# Reading a nanobody interface on DsrH, one mutant at a time

The target is the sulfur relay protein DsrH from Gammaproteobacteria.

Target sequence: MTLHTLNRAPSNAALLADCLRACSSGDTLLLIEDGAYCALAGQPIAWPIGVTVCALAADVAARGLDNRLASSIEQVDDAGFVQLCCEHARVISWY

Starting nanobody: EVQLVESGGGLVRAGGSLRLSCAASLRSSSLYLKGWGWFRQDPGKEREFVAAIAESGSGTSYPDSVKGRFTISKDNARNAVYLQMNNLKPEDTAVYYCAVIYRNLITGDMEKYWGQGTQVTVSS

A model of the two together, with the target as the first chain:
């Protein structure tokens, strides 16, 4: 199991594509910083099958995205981020 | 490079309490603390999440199995994390491991370090 973090907006299509291609079933993708914009409802992003996609609550709030996220994407607080880092064998940062 | 040392384990009767401690050595100013965790592992089972505390903000996280009984806390001056375990049950018997998460400011990567574990045994 790998935890992926992605900190760039979906306008960085190459980084997003590289990140999604590296995800495997059972992995978690955490959208942080400007990556929170990938979580907006209506974004034409095909999330990989079997991957849990979530967004860091502090980064969602800082960008005013509350209540505008796709319904499939849960929010995780900072302690939840620490928990994810510990639970996954590896953490890969996409930046 | 970072070394974690757990202590405070032992044998206790059901309903009792223990306080675990874990101290991390400091090696490099390039490592930025993100938070701490406690995990436990029974023989022959997968490692189970017990508690997490974030450095930024005051957030903590616990699974339902320990919520209300266990409390994670930290002491930044001592570079240490603690786990207060109250109302212990035989099911809490395990080796307990602390973990620390840093962001490496040079590489940008998250780095995770584990302690070597301390045994907690709860007798009925």
């Amino acid at each position: 199991m790998t935890l992926h973090t992605l900190n760039r907006a979906p306008s960085n299509a190459a980084l997003l594509a590289d990140c999604l291609r590296a995800c495997s079933s059972g992995d978690t993708l955490l959208l942080i910083e400007d990556g929170a914009y990938c979580a907006l409802a209506g974004q034409p992003i095909a999330w990989p099958i079997g991957v849990t996609v979530c967004a860091l609550a502090a980064d969602v709030a800082a960008r005013g995205l509350d209540n505008r996220l796709a319904s499939s994407i849960e929010q995780v607080d900072d302690a939840g981020f620490v928990q994810l880092c510990c639970e996954h064998a590896r953490v890969i940062s996409w930046y | 490079e970072v070394q974690l040392v757990e202590s405070g384990g032992g044998l206790v009767r059901a309903g009792g309490s223990l306080r675990l401690s874990c101290a991390a050595s400091l090696r490099s100013s390039s490592l930025y603390l993100k938070g701490w965790g406690w995990f436990r592992q029974d023989p022959g089972k997968e490692r189970e999440f017990v508690a997490a505390i974030a450095e930024s903000g005051s957030g903590t996280s616990y699974p339902d199995s320990v919520k209300g009984r266990f409390t994670i806390s930290k002491d930044n001056a001592r570079n240490a994390v603690y786990l207060q375990m109250n109302n212990l049950k035989p099911e809490d018997t395990a080796v307990y491991y602390c973990a620390v998460i840093y962001r490496n400011l040079i590489t940008g990567d998250m780095e995770k370090y584990w302690g070597q574990g301390t045994q907690v045994t709860v007798s009925s």

Every structure and every binding effect described here is computed, not measured: plausible, but only a prediction.

## The second loop: positions 53, 61 and 54

Our first mutant is I53F + S61V, two changes in the binder's second binding loop, CDR2, counting residues straight along the chain. It was evaluated for its effect on binding to the target, and the predicted call is unfavorable. In the starting design, our first reference, S61 sits against the target's A79 and hydrogen-bonds to its Q83. V61 still rests on both residues, but a valine side chain can't hydrogen-bond, and that may be part of the cost. Position 53 only grazes the target's V82, with isoleucine or phenylalanine alike. The two mutations come together, so we can't divide the blame. The reference stays as it is.

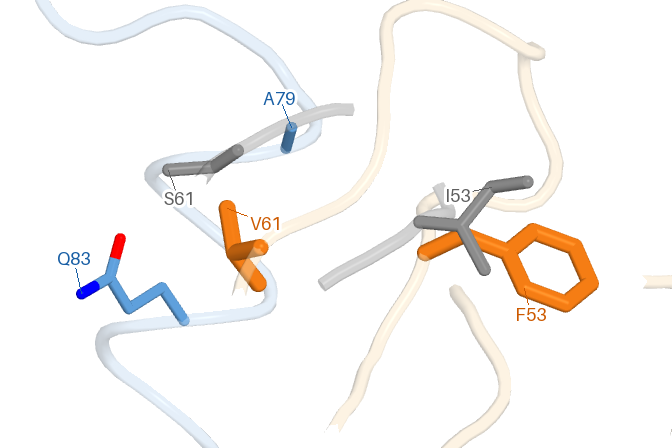
Close-up of I53F + S61V near the target's A79 and Q83, with the old side chains in gray, the new ones in orange and the target's residues in blue. Throughout, dashed lines are the polar contacts of just the one model drawn; the text follows the consensus of the predictions, so the two can differ.

Next comes A54I, also in CDR2. What happens to predicted binding is that it goes down, and by a lot. A54 lies against the target's D78 and A79, and I54 touches the same pair. Meanwhile the binder's S56 loses its hydrogen bond to D78. My inference is that isoleucine is simply too big for a spot that suits alanine. We keep A54.

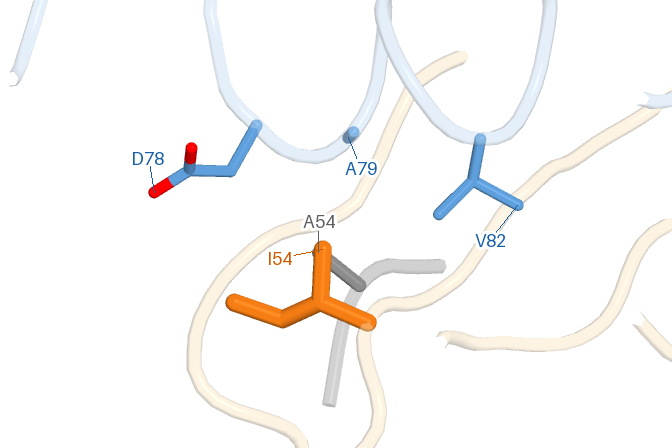
Close-up of A54I, with the target's D78, A79 and V82 drawn.

## The first loop: positions 35 and 37

Now to CDR1, and the mutant G35N. Its predicted affinity for the target decreases sharply. G35 comes only lightly against the target's V82, and N35 does no more than that. The losses are elsewhere on the binder: S56 lets go of D78, and S61 lets go of Q83. Glycine has no side chain, so perhaps any added bulk here disturbs the neighbors. The reference keeps its glycine.

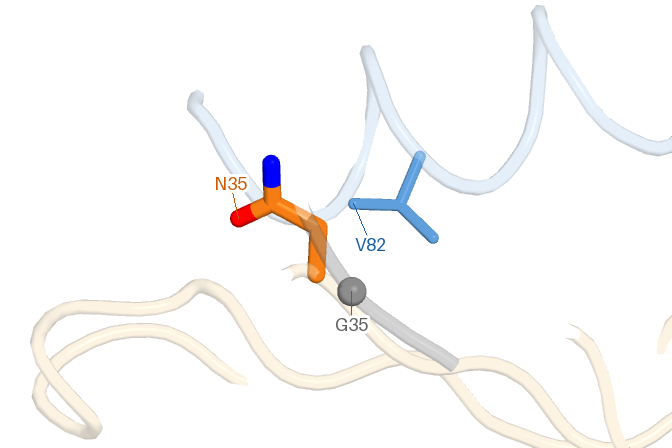
Close-up of G35N, with the target's V82 drawn.

Two residues along in the same loop is G37I. Modelling places it far below the running best. G37 has no lasting contact with the target, whereas I37 reaches Q83 and C86. So here is a mutant that gains contact at its own position and is still predicted to bind much worse. Around it, the binder's F39 loses E87, A52 loses V82, and K112 loses its hydrogen bond to the backbone of C86. The bulk of isoleucine may be pushing these neighbors off, though the contacts can't prove it. G37 stays.

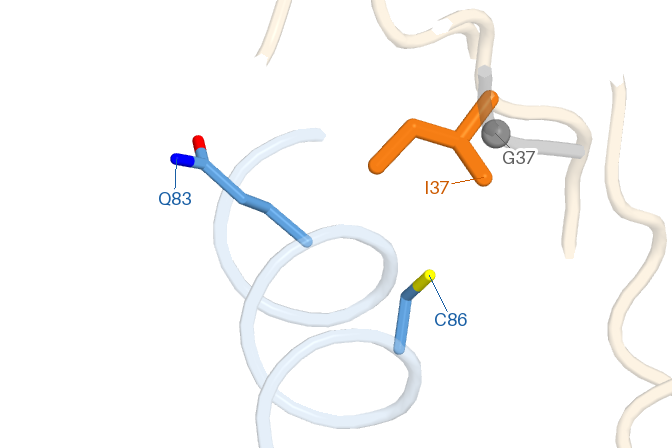
Close-up of G37I, with the target's Q83 and C86 drawn.

## The third loop: positions 112 and 109

In CDR3, the long third loop, we have K112N. It was evaluated for its effect on binding, and the predicted call is strongly unfavorable. The side chain of K112 hydrogen-bonds to the target's backbone at C85, C86 and H88, and it also lies against C86. N112 keeps only the bond at C85. Asparagine is shorter and carries no charge, so it probably can't span the same stretch of backbone. The lysine stays in the reference.

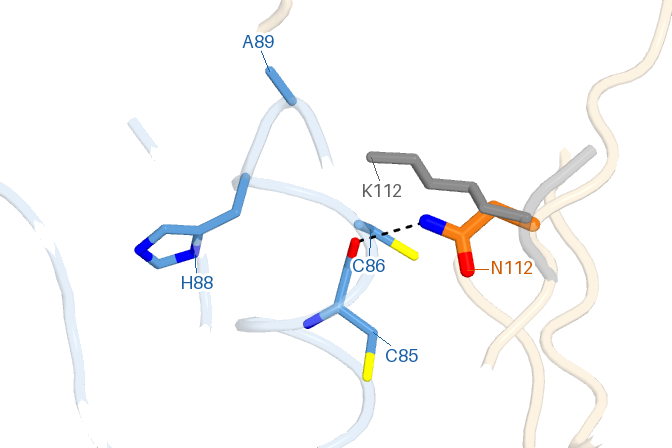
Close-up of K112N, with the target's C85, C86, H88 and A89 drawn.

The following mutant is G35N + D109E, which pairs CDR1 with CDR3. What happens to predicted binding is that it falls a long way. This time N35 does settle against V82, and E109 rests on S93, where D109 had only a slight touch on Y95. But S61 loses its hydrogen bond to Q83, and K112 loses the one to the backbone of C86. G35N alone was already predicted to be far worse, so the pair tells us little about D109E itself. Neither mutation is carried forward.

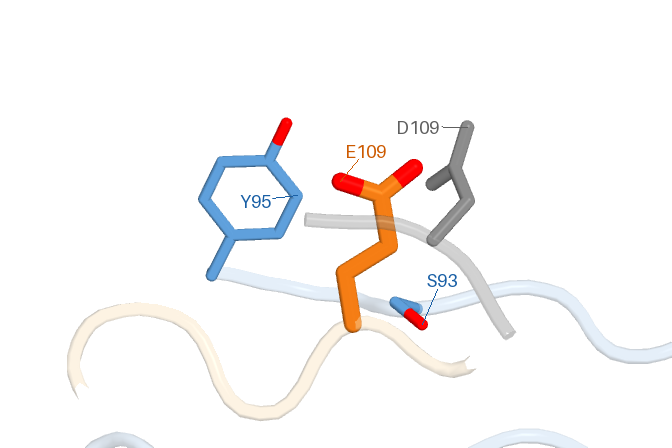
Close-up of D109E, with the target's S93 and Y95 drawn.

## Back to the second loop: positions 59 and 52

In CDR2 again, the mutant is G59S. Its predicted affinity for the target increases. G59 barely meets A79, while the side chain of S59 hydrogen-bonds to A79's backbone. A small polar side chain seems to suit this exposed piece of backbone, which glycine has no side chain to reach. The binder's S56 loses its hydrogen bond to D78 here too, so that loss alone needn't spoil a design. G59S is carried forward, and the reference now has S59.

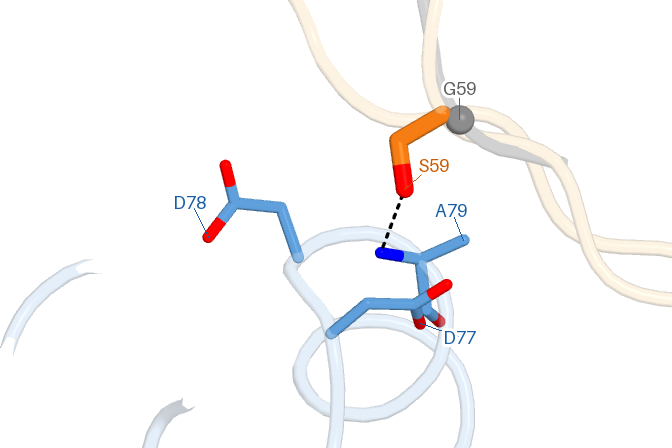
Close-up of G59S, with the target's D77, D78 and A79 drawn.

On that new reference we try A52I + S59F. Computed binding lands far below the running best. A52 sits on V82 and Q83; I52 sits on Q83 and C86 instead. F59 covers A79 and Q83, but the hydrogen bond from S59 to A79's backbone is gone. The whole binder also shifts on the target, and A54 comes away from D78. Two larger side chains on this face may be more than it can hold, but we can't say which one matters. A52 and S59 stay.

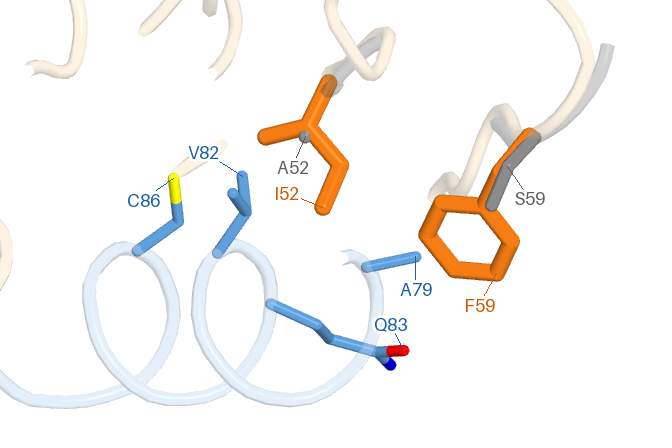
Close-up of A52I + S59F, with the old binder laid onto the new pose and the target's A79, V82, Q83 and C86 drawn.

## The third loop again: positions 101 and 107

Back in CDR3, the mutant is I101V. It was evaluated for its effect on binding, and the predicted call is neutral. I101 lies against C85 and C86, and V101 keeps C85 only. Nearby, A52 loses V82 and K112 loses its packing on C86. Valine is slightly smaller but just as greasy, which may be why so little changes. With no gain, the reference keeps isoleucine.

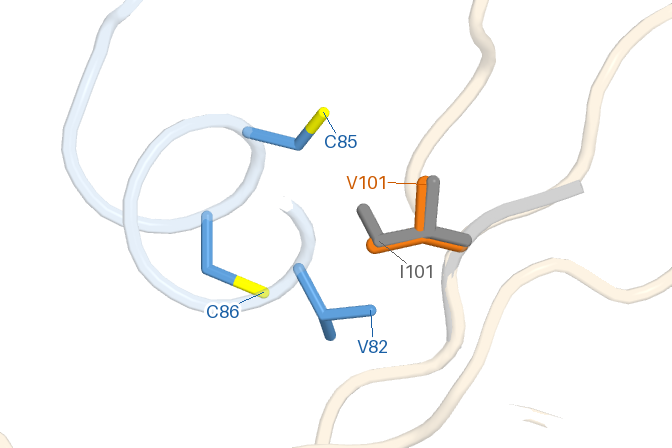
Close-up of I101V, with the target's V82, C85 and C86 drawn.

Further along the loop is T107R. What happens to predicted binding is that it stays put. T107 hydrogen-bonds to the target's Y95 through its own backbone, and R107 does exactly the same. The side chain isn't what holds this contact, so swapping it plausibly costs nothing. It adds nothing either, and T107 remains.

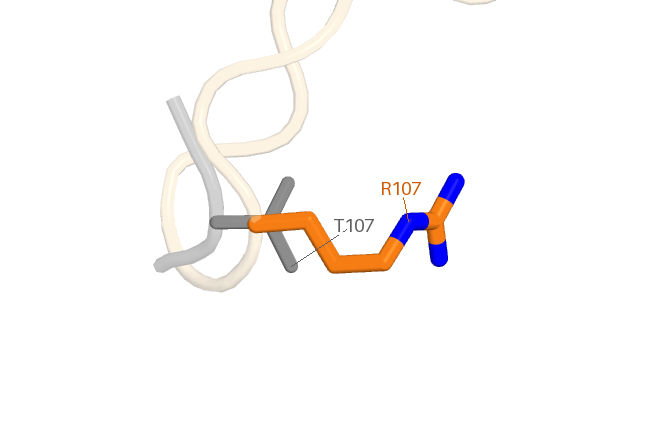
Close-up of T107R, where no target residue is close enough to be drawn.

## The second loop and its partners

The next mutant is A52Y + T60F, both in CDR2. Its predicted affinity for the target drops steeply. In the reference, A52 rests on V82 and Q83, and T60 lightly touches D77 and A79. With both aromatics in place, the model can't settle on a trustworthy arrangement, so there are no new contacts to read. Size is a reasonable suspect, but the two mutations can't be separated. The reference is unchanged.

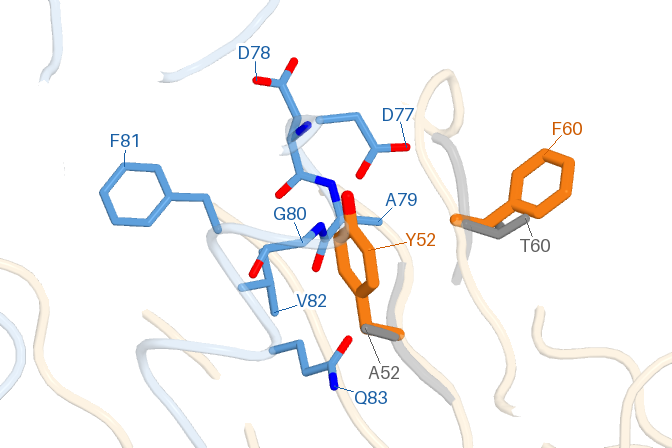
Close-up of A52Y + T60F, laid onto the earlier design's pose, with the target's D77 to Q83 drawn.

Then we have T60V + I101V. Modelling puts it level with the running best. V60 makes the same light touch on D77 and A79 as T60 did, and V101 again keeps C85 but not C86. M110 also loses F81, and K112 its packing on C86. Both changes are modest in size, which fits a flat result. Neither is carried forward.

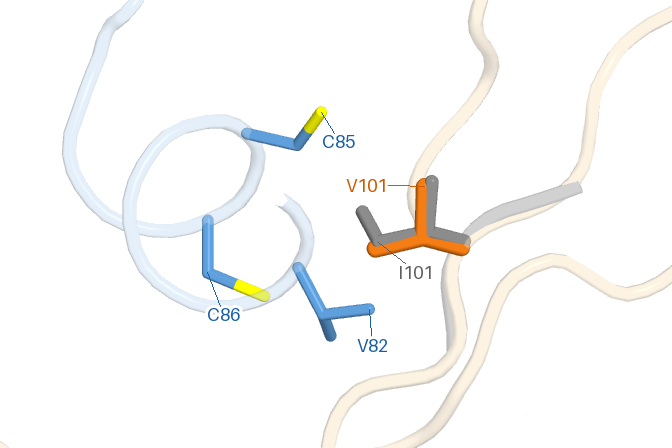
Close-up of I101V in this mutant, with the target's V82, C85 and C86 drawn.

The next one is A52G + S59F. It was evaluated for its effect on binding, and the predicted call is strongly unfavorable. G52 gives up V82 and Q83 for a faint touch on A79. F59 spreads over D77, D78 and A79, but S59's hydrogen bond to A79's backbone is lost. Phenylalanine can't replace that bond, which may contribute, though losing the alanine at 52 may matter as well. The reference holds.

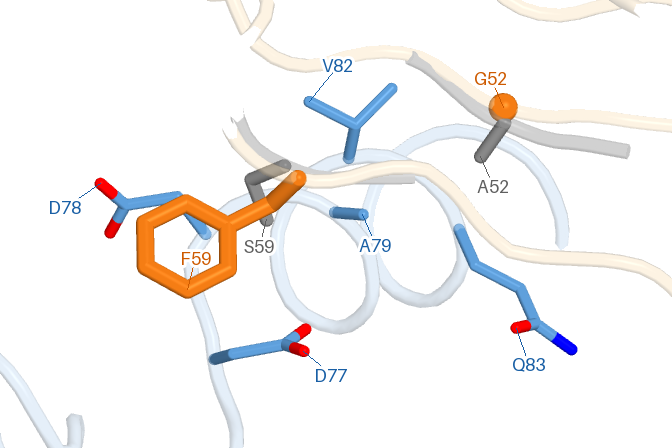
Close-up of A52G + S59F, with the target's D77, D78, A79, V82 and Q83 drawn.

## Across the loops

We now change two loops at once with S61A + I101Q. What happens to predicted binding is that it goes down, and steeply. A61 stays against A79 but can't make S61's hydrogen bond to Q83. Q101 keeps C85 and loses C86. A polar glutamine is probably a poor match for a spot where isoleucine and valine both do well, but the pair doesn't isolate it. S61 and I101 stay.

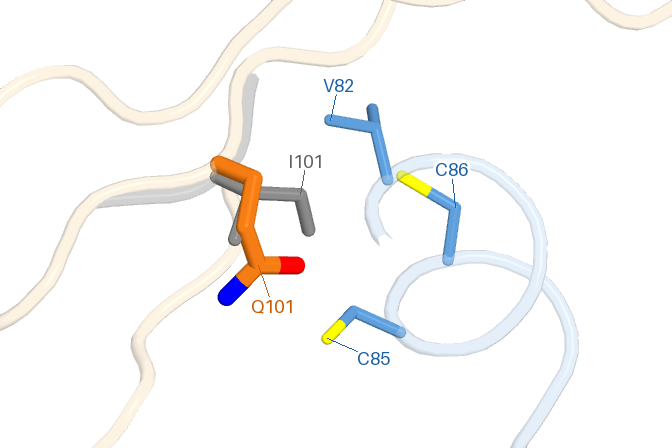
Close-up of I101Q, with the target's V82, C85 and C86 drawn.

Next is G35Q + I101L, joining CDR1 and CDR3. Its predicted affinity for the target decreases greatly. G35 was only brushing V82, and I101 was lying on C85 and C86. The model finds no dependable placement for this mutant, so its contacts explain nothing. The one clue is that position 35 has already fared badly with asparagine. Both residues revert.

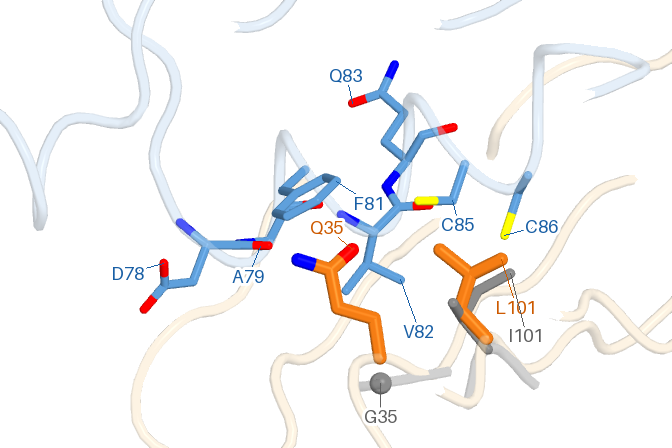
Close-up of G35Q + I101L, laid onto the earlier design's pose, with target residues from D78 to C86 drawn.

The mutant after that is T60I + M110W. Modelling places it above the running best. M110, in CDR3, packs on F81 and V91. W110 keeps both, reaches T5 as well, and hydrogen-bonds to it. I60 has only a faint touch on A79. Elsewhere, the binder's K34 forms a salt bridge with D78, and G108 makes a backbone hydrogen bond to S93, while S61 loses Q83. A broad aromatic ring that can also hydrogen-bond seems to fit this patch, but neither mutation was tried alone. Both are carried forward, alongside S59.

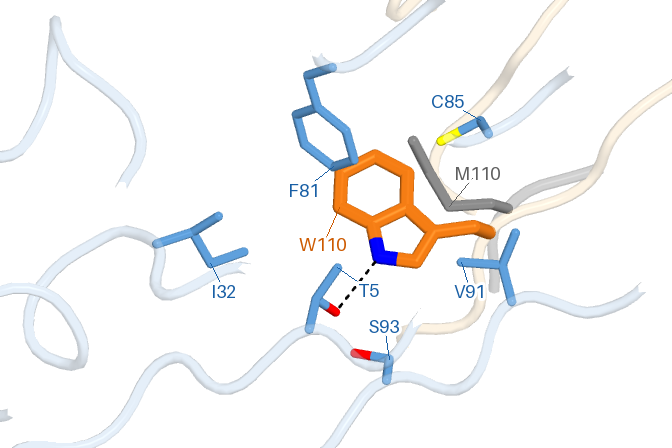
Close-up of M110W, with the target's T5, I32, F81, C85, V91 and S93 drawn.

On this reference we test G35K + I53V. It was evaluated for its effect on binding, and the predicted call is strongly unfavorable. K35 forms a salt bridge with D78 and lies on F81 and V82, which sounds attractive. But K34 was already paired with D78, and it loses both that bridge and its packing on F81. The new lysine may only be taking over a job already done. V53 grazes V82 just as I53 did. Neither mutation is kept.

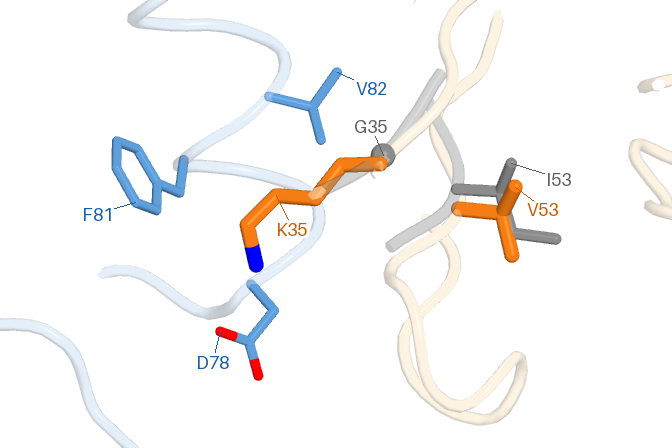
Close-up of G35K + I53V, with the target's D78, F81 and V82 drawn.

## The design we end with

The overall best is the reference carrying G59S, T60I and M110W, and its predicted binding is far better than the starting design's.

Final nanobody: EVQLVESGGGLVRAGGSLRLSCAASLRSSSLYLKGWGWFRQDPGKEREFVAAIAESGSSISYPDSVKGRFTISKDNARNAVYLQMNNLKPEDTAVYYCAVIYRNLITGDWEKYWGQGTQVTVSS

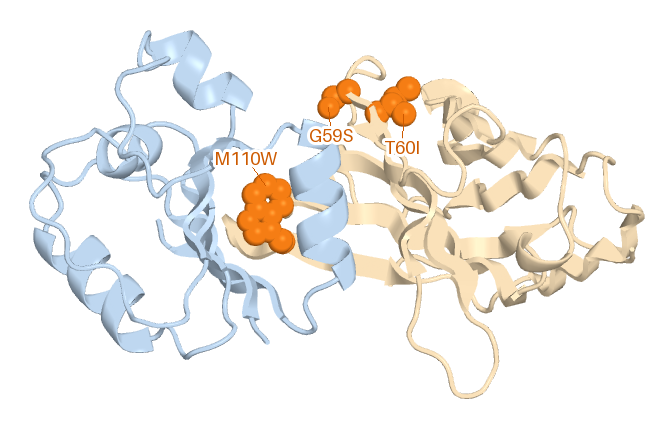
The whole final complex, with the target in pale blue, the binder in pale orange and the side chains that differ from the start as orange spheres.

## What this target wants from a binder

The predictions favor a greasy core with well-placed polar contacts around it. On the binder, F39, F49 and W114 lie along the target's Q83, C86 and E87, and none of them was varied. I101 joins them on C85 and C86. Valine does as well there, while glutamine and leucine appeared only in poor pairs.

At 110, tryptophan looks like the best choice for T5, F81 and V91, with the caution that it arrived together with T60I. At 112, keep the lysine, whose side chain holds the target's backbone; asparagine falls well short. At 59, serine's small hydroxyl suits the backbone of A79, and phenylalanine fails in both pairs that include it. At 107 the backbone makes the contact, so the side chain looks free to vary, at least to arginine.

The main thing to avoid is bulk in tight places. Keep glycine at 35 and 37, and alanine at 54. Alanine also looks best at 52, though every change there came with another. Leave D78 to K34. And don't judge a mutation by its new contacts alone: G37I and G35K both gain some, and both mutants are predicted to bind far worse.